Researcher: The target is an AcrR family transcriptional regulator from Leucobacter aridicollis: MIIAGTIEFGLHGYAGAQTSAIAVRAGVSQPNVYANFASKRELFLACIGELPLVVEELAPGGQLEEQHALLLFQAVAAVREPALSPELGELLRELRSSLGAARFSDALSGAAAILLR

The starting nanobody, numbered sequentially rather than by an antibody scheme, is: QVQLVESGGGLVQAGGSLRLSCAASRRAVLFFNMAWFRQAPGKEREFVAKINRNGTDKTYGDSVKGRFTISRDKGKNTVYLQMDSLKPEDTAVYYCAATTFGRNTPREENYKYWGQGTQVTVSS

Here is the predicted structure of the unmutated complex.
């Protein structure tokens, strides 16, 4: 479910992703998604909440995988959404500190390149 | 892997105090919501307290409100439970729990990572 959400949010953004599509990708029913997550907001923040573990396991100088870079890009793009503020902004600022400015910038640039193809 | 290790349990007389600690193996836990649960023999696991990532939102179970205090130390990846005015009814195994999800609820099914527990025994 988290992996499916990471992919769908990364590809379509917070606003564009649908919980029904996440359910299909995860191989579960949509009611099962809602049994675990009360809202799209909760699922989106949960997917982003896995990023600190991903970052901590990177080798020195290592880069985020494509799906995580895309999720990060879409999270930054959604930072002003009223439903997500201010919690998303807090998460993202802490993640930038953990990843470091260079790798954070590289991830956003890589995601933009993927999305423009 | 995230590992949670509780400490500070033991035997204490009613009216006494204990401080439980929960140490996390990963700094990534600083991004997680954390909670304490407990389970007495023959009973279902019970919510005790929860704290959000930045420590600004704390919630307590009704049976411990006013007596227990949850806190966290971001510098040491550690969550604490200060237990004052202990009663025999507080006797249980206490579990530290963490979620990587953006959830802030007292429901145990929303917590992904669990410690092995520490025994607290309050004698009358």

Modeller: Every structure and binding effect discussed here is a computational prediction, not a measurement.

Researcher: Rank threonine 100 to leucine plus phenylalanine 101 to valine against the starting design, our baseline. Which is predicted to bind more strongly?

Modeller: Neither; they look equivalent, so the baseline stays. In CDR3, Leu100 keeps threonine's contact with target Glu50 and adds Ile2 and Ala46. Val101 meets target Leu45 and Leu91, whereas phenylalanine only grazes Ala46. These extra hydrophobic contacts bring no net predicted gain.

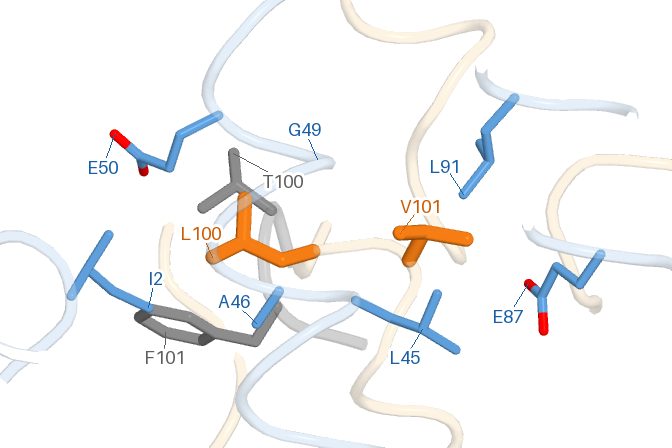
Phenylalanine 101 to valine and threonine 100 to leucine, with the old binder overlaid on the new pose, old side chains gray, new ones orange, and target residues including Leu45, Glu50 and Leu91 blue. These views use one predicted model apiece and draw its polar contacts as dashes; the text follows the consensus of the predictions, so the two can differ.

Researcher: Consider lysine 58 to threonine with phenylalanine 101 to proline. Does that raise, lower or preserve predicted binding?

Modeller: It preserves it, and neither replacement is kept. Position 58 in CDR2 has no lasting target contact either way. Pro101 rests against target Ala46 and Gly49, but the nanobody also docks differently, which complicates any local explanation.

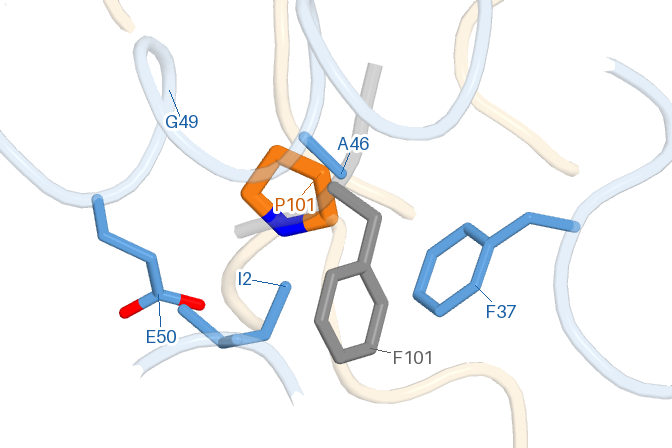
Phenylalanine 101 to proline, with target Ala46, Gly49 and Glu50.

Researcher: Does phenylalanine 31 to proline improve predicted binding?

Modeller: No, this variant is expected to bind worse. Phe31 in CDR1 lies against target Pro52 and Glu94; with proline, no reliable binding arrangement emerges. Losing the aromatic surface or constraining the loop's backbone could be responsible.

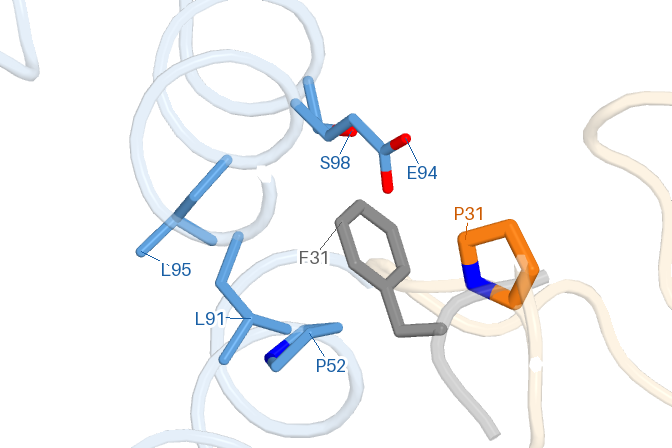
Phenylalanine 31 to proline, overlaid on the baseline pose, with target Pro52, Leu91 and Glu94.

Researcher: Rate phenylalanine 32 to alanine: helps, hurts or neutral?

Modeller: It hurts predicted binding. Phe32 in CDR1 only brushes target Gly49, yet the alanine variant cannot be placed with confidence. That contact hardly explains the loss; perhaps the ring supports the nanobody's own loops.

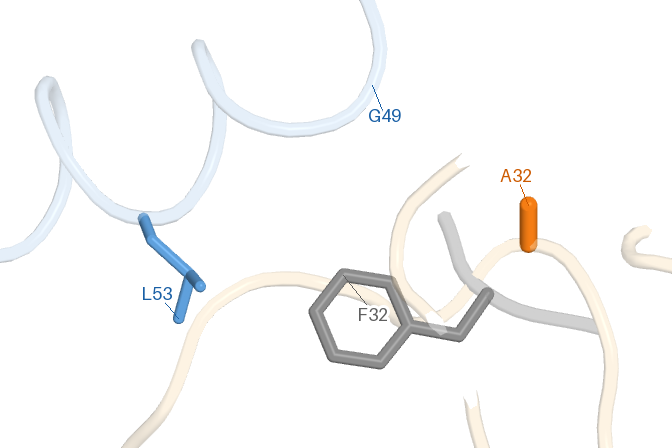
Phenylalanine 32 to alanine, overlaid on the baseline pose, with target Gly49 and Leu53.

Researcher: Tell me plainly whether arginine 26 to lysine with threonine 100 to proline helps or harms.

Modeller: It helps predicted binding, and both enter the baseline. In CDR1, Lys26 retains arginine's contact with target Glu56 and adds Leu53. Pro100 keeps target Glu50 and adds Gly49, which binder Phe101 now also meets. Proline may hold CDR3 close to the helix where glycine leaves room, but neither replacement can take the credit alone.

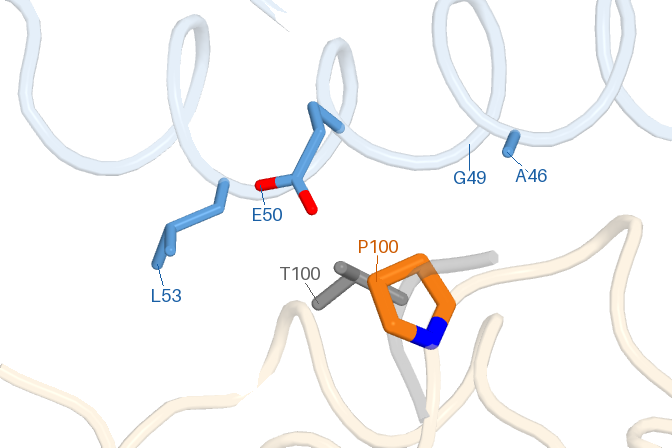
Threonine 100 to proline, with target Ala46, Gly49, Glu50 and Leu53.

Researcher: Rank alanine 28 to leucine plus tyrosine 113 to glutamate against this baseline.

Modeller: The baseline is predicted to bind far more strongly, and the variant has no dependable pose. Ala28 in CDR1 nestles against target Pro52 and Leu53, with a backbone hydrogen bond to Glu56. Tyr113 in CDR3 skims target Glu50 and Leu53. Leucine may be too bulky, or the new glutamate may repel target Glu50.

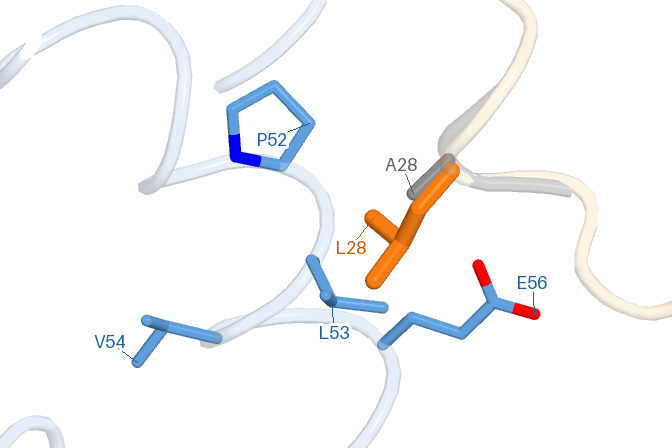
Alanine 28 to leucine, overlaid on the baseline pose, with target Pro52, Leu53 and Glu56.

Researcher: Consider arginine 53 to tryptophan. Does it raise, lower or preserve predicted binding?

Modeller: It raises it, and Trp53 joins the baseline. This CDR2 position gives up a salt bridge with target Glu90, but now hydrogen bonds to Glu87 and lies across Glu87, Glu90, Leu91 and Glu94. The indole offers both a broad surface and a hydrogen bond donor, which probably suits this acidic, partly hydrophobic helix better than the charge pair does.

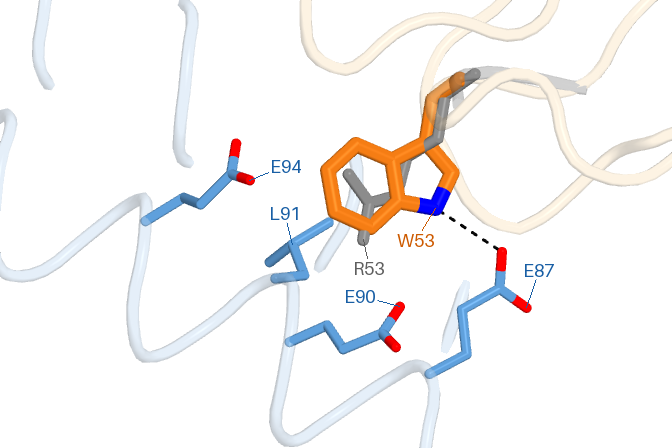
Arginine 53 to tryptophan, with target Glu87, Glu90, Leu91 and Glu94.

Researcher: Does leucine 30 to arginine with phenylalanine 101 to tryptophan improve predicted binding?

Modeller: Yes, it goes up, and both are kept. Leu30 in CDR1 has no stable target partner, whereas Arg30 forms a salt bridge with target Glu94 and a hydrogen bond to Ser98. Phe101 by now touches target Leu45, Gly49, Glu87 and Leu91. Tryptophan keeps those, reaches Ile48, Ser85 and Leu88, and hydrogen bonds to Glu87, apparently filling the space between the helices more fully. Binder Asn52 also gains a hydrogen bond to target Glu87. Either replacement, or both, could drive the gain.

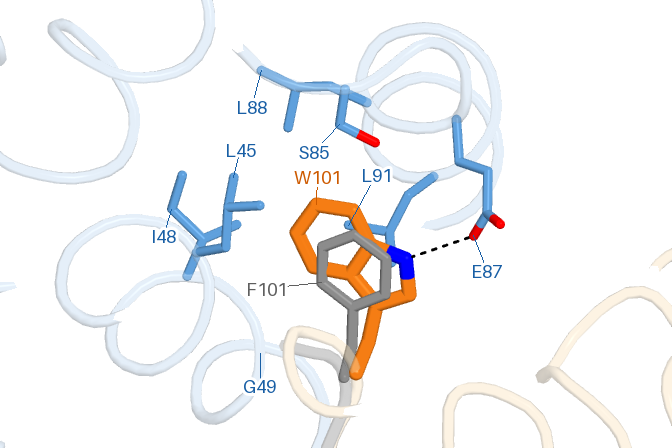
Phenylalanine 101 to tryptophan, with target Leu45, Ile48, Glu87, Leu88 and Leu91.

Researcher: Rate lysine 112 to serine: helps, hurts or neutral?

Modeller: It hurts predicted binding badly. Lys112 in CDR3 forms a salt bridge with target Glu50, while the short, uncharged serine makes no consistent contact. Binder Phe31 also loses touch with target Leu95, suggesting that the charge pair helps seat the wider interface.

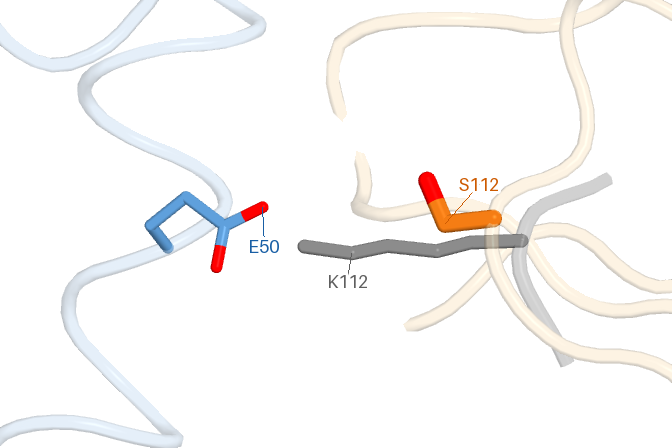
Lysine 112 to serine, with target Glu50.

Researcher: Tell me plainly whether phenylalanine 31 to aspartate helps or harms.

Modeller: It greatly harms predicted binding. The ring covers target Pro52, Leu91, Glu94 and Leu95. Aspartate retains only the packing against Leu91 and puts a negative charge beside Glu94. Binder Arg30 loses its salt bridge and Asn52 its hydrogen bond. Lost hydrophobic contact and repulsion probably outweigh the packing gained elsewhere.

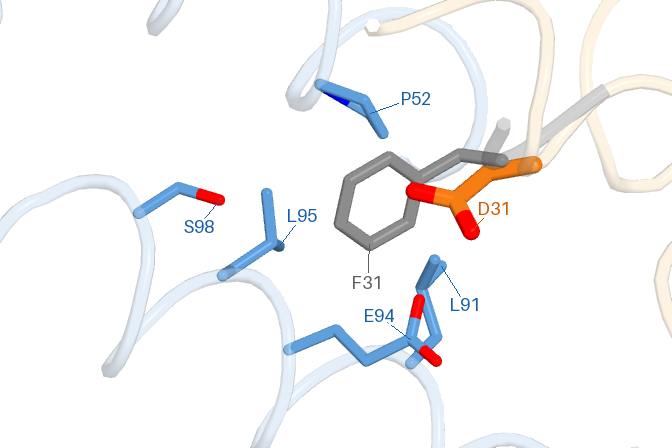
Phenylalanine 31 to aspartate, with target Pro52, Leu91, Glu94 and Leu95.

Researcher: Rank lysine 26 to arginine plus glutamate 108 to proline against the baseline.

Modeller: The baseline is predicted to bind more strongly. Arg26 keeps lysine's salt bridge with target Glu57 and adds one with Glu56, but loses Leu53. Position 108 in CDR3 has no regular target partner in either design. The lost packing may matter, or proline may distort the loop; this variant cannot distinguish them.

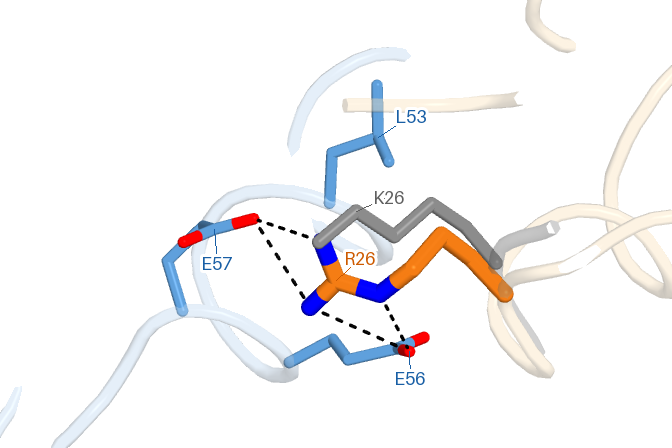
Lysine 26 to arginine, with target Leu53, Glu56 and Glu57.

Researcher: Consider proline 106 to threonine. Does predicted binding rise, fall or hold?

Modeller: It rises, and Thr106 enters the baseline. The contacts don't explain why: neither residue at this CDR3 position steadily engages the target, and binder Arg103 loses a hydrogen bond to the backbone of target Asn36. Removing proline's constraint might let the loop settle more comfortably.

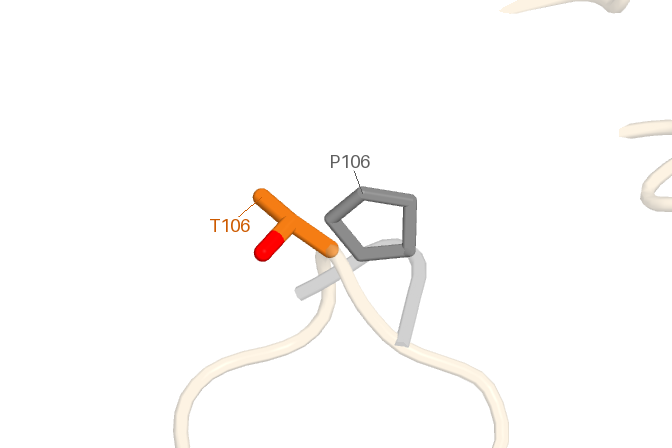
Proline 106 to threonine, with no target residue near enough to draw.

Researcher: Does glycine 102 to phenylalanine improve predicted binding?

Modeller: No, it goes down. Gly102 in CDR3 lightly touches target Glu42, Leu45 and Ala46. Phenylalanine presses against the latter two, but binder Trp101 loses target Ile48 and Gly49, and binder Val2 loses target Leu53. The added bulk seems to shift the neighbouring tryptophan.

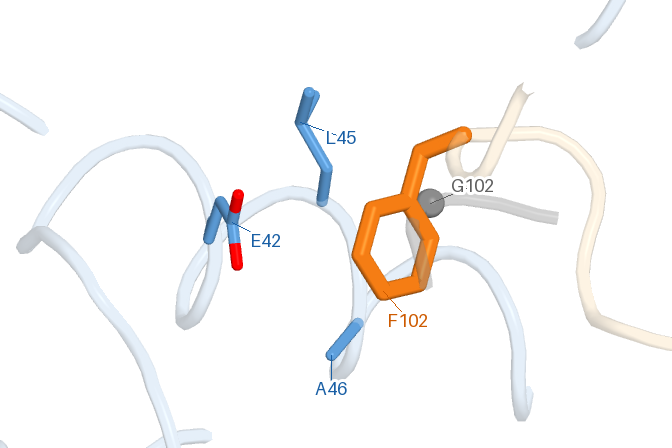
Glycine 102 to phenylalanine, with target Glu42, Leu45 and Ala46.

Researcher: Rate lysine 26 to alanine with phenylalanine 31 to methionine: helps, hurts or neutral?

Modeller: It hurts predicted binding. Ala26 scarcely reaches lysine's target partners, Leu53 and Glu56, and binder Phe32 loses its contact with target Leu53. Met31 meets the same residues as phenylalanine, and binder Arg103 regains its hydrogen bond to target Asn36. Shortening position 26 is a plausible cause, though flexible methionine may also fit less well than a ring.

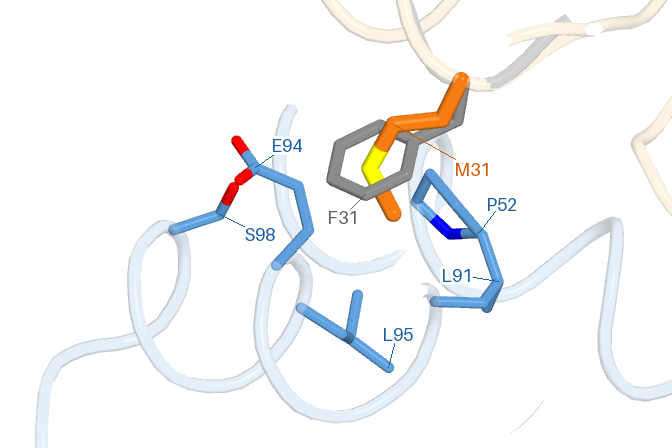
Phenylalanine 31 to methionine, with target Pro52, Leu91, Glu94 and Leu95.

Researcher: Tell me plainly whether arginine 103 to serine helps or harms.

Modeller: It severely harms predicted binding. Arg103 in CDR3, paired with target Glu42 in the starting design, forms a salt bridge with Glu50 in the baseline. Serine loses this and merely grazes Glu42. Binder Phe31 and Phe32 also lose target Leu95 and Leu53, respectively, so this charge probably helps anchor the interface.

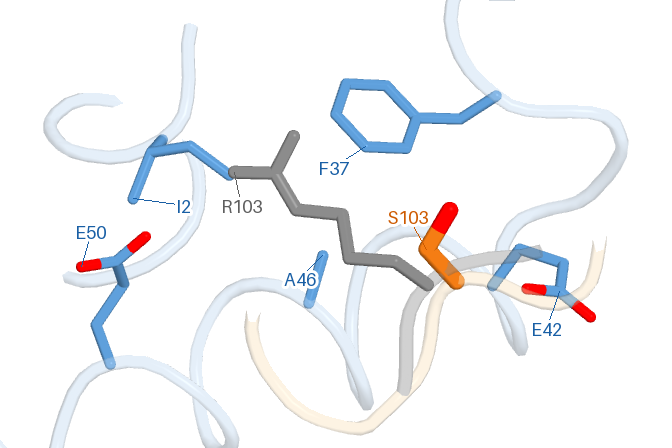
Arginine 103 to serine, with target Phe37, Glu42, Ala46 and Glu50.

Researcher: Which design is best overall?

Modeller: The baseline carrying Lys26, Arg30, Trp53, Pro100, Trp101 and Thr106. It is predicted to bind far better than the starting design, with a confidently modelled interface. Its sequence is: QVQLVESGGGLVQAGGSLRLSCAASKRAVRFFNMAWFRQAPGKEREFVAKINWNGTDKTYGDSVKGRFTISRDKGKNTVYLQMDSLKPEDTAVYYCAATPWGRNTTREENYKYWGQGTQVTVSS

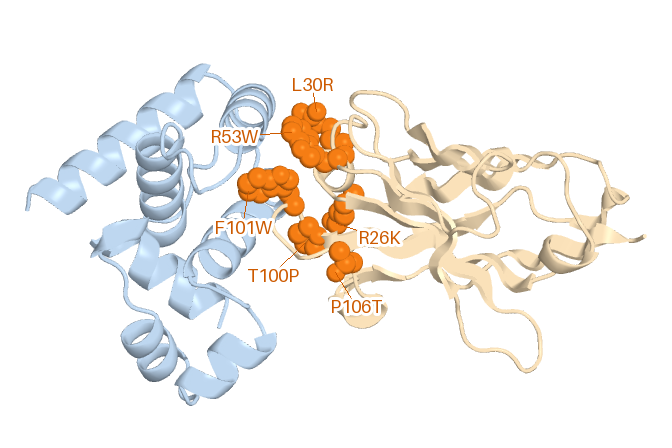
The whole final complex, with the target pale blue, the binder pale orange and side chains that differ from the start as orange spheres.

Researcher: What does this target want from a binder?

Modeller: The predictions favor aromatic side chains against its helices, with positive charges meeting the surrounding glutamates. Binder Phe31, Trp53 and Trp101 gather around target Leu91, and both tryptophans hydrogen bond to target Glu87. Binder Arg103 and Lys112 supply long, basic side chains for target Glu50, and Arg30 does so for target Glu94. Lys26 and Pro100 fit along the helix bearing target Leu53, although they, like Arg30 and Trp101, show their benefit only as a pair. Away from the contacts, threonine is favored over proline at binder position 106.

On the binder, the predictions argue against proline or aspartate at 31, alanine at 32, a bulky ring at 102 and removing the charge at 103 or 112. More tentatively, they favor keeping 28 small and 113 free of negative charge. New contacts are best added where they leave the existing aromatic packing and salt bridges intact.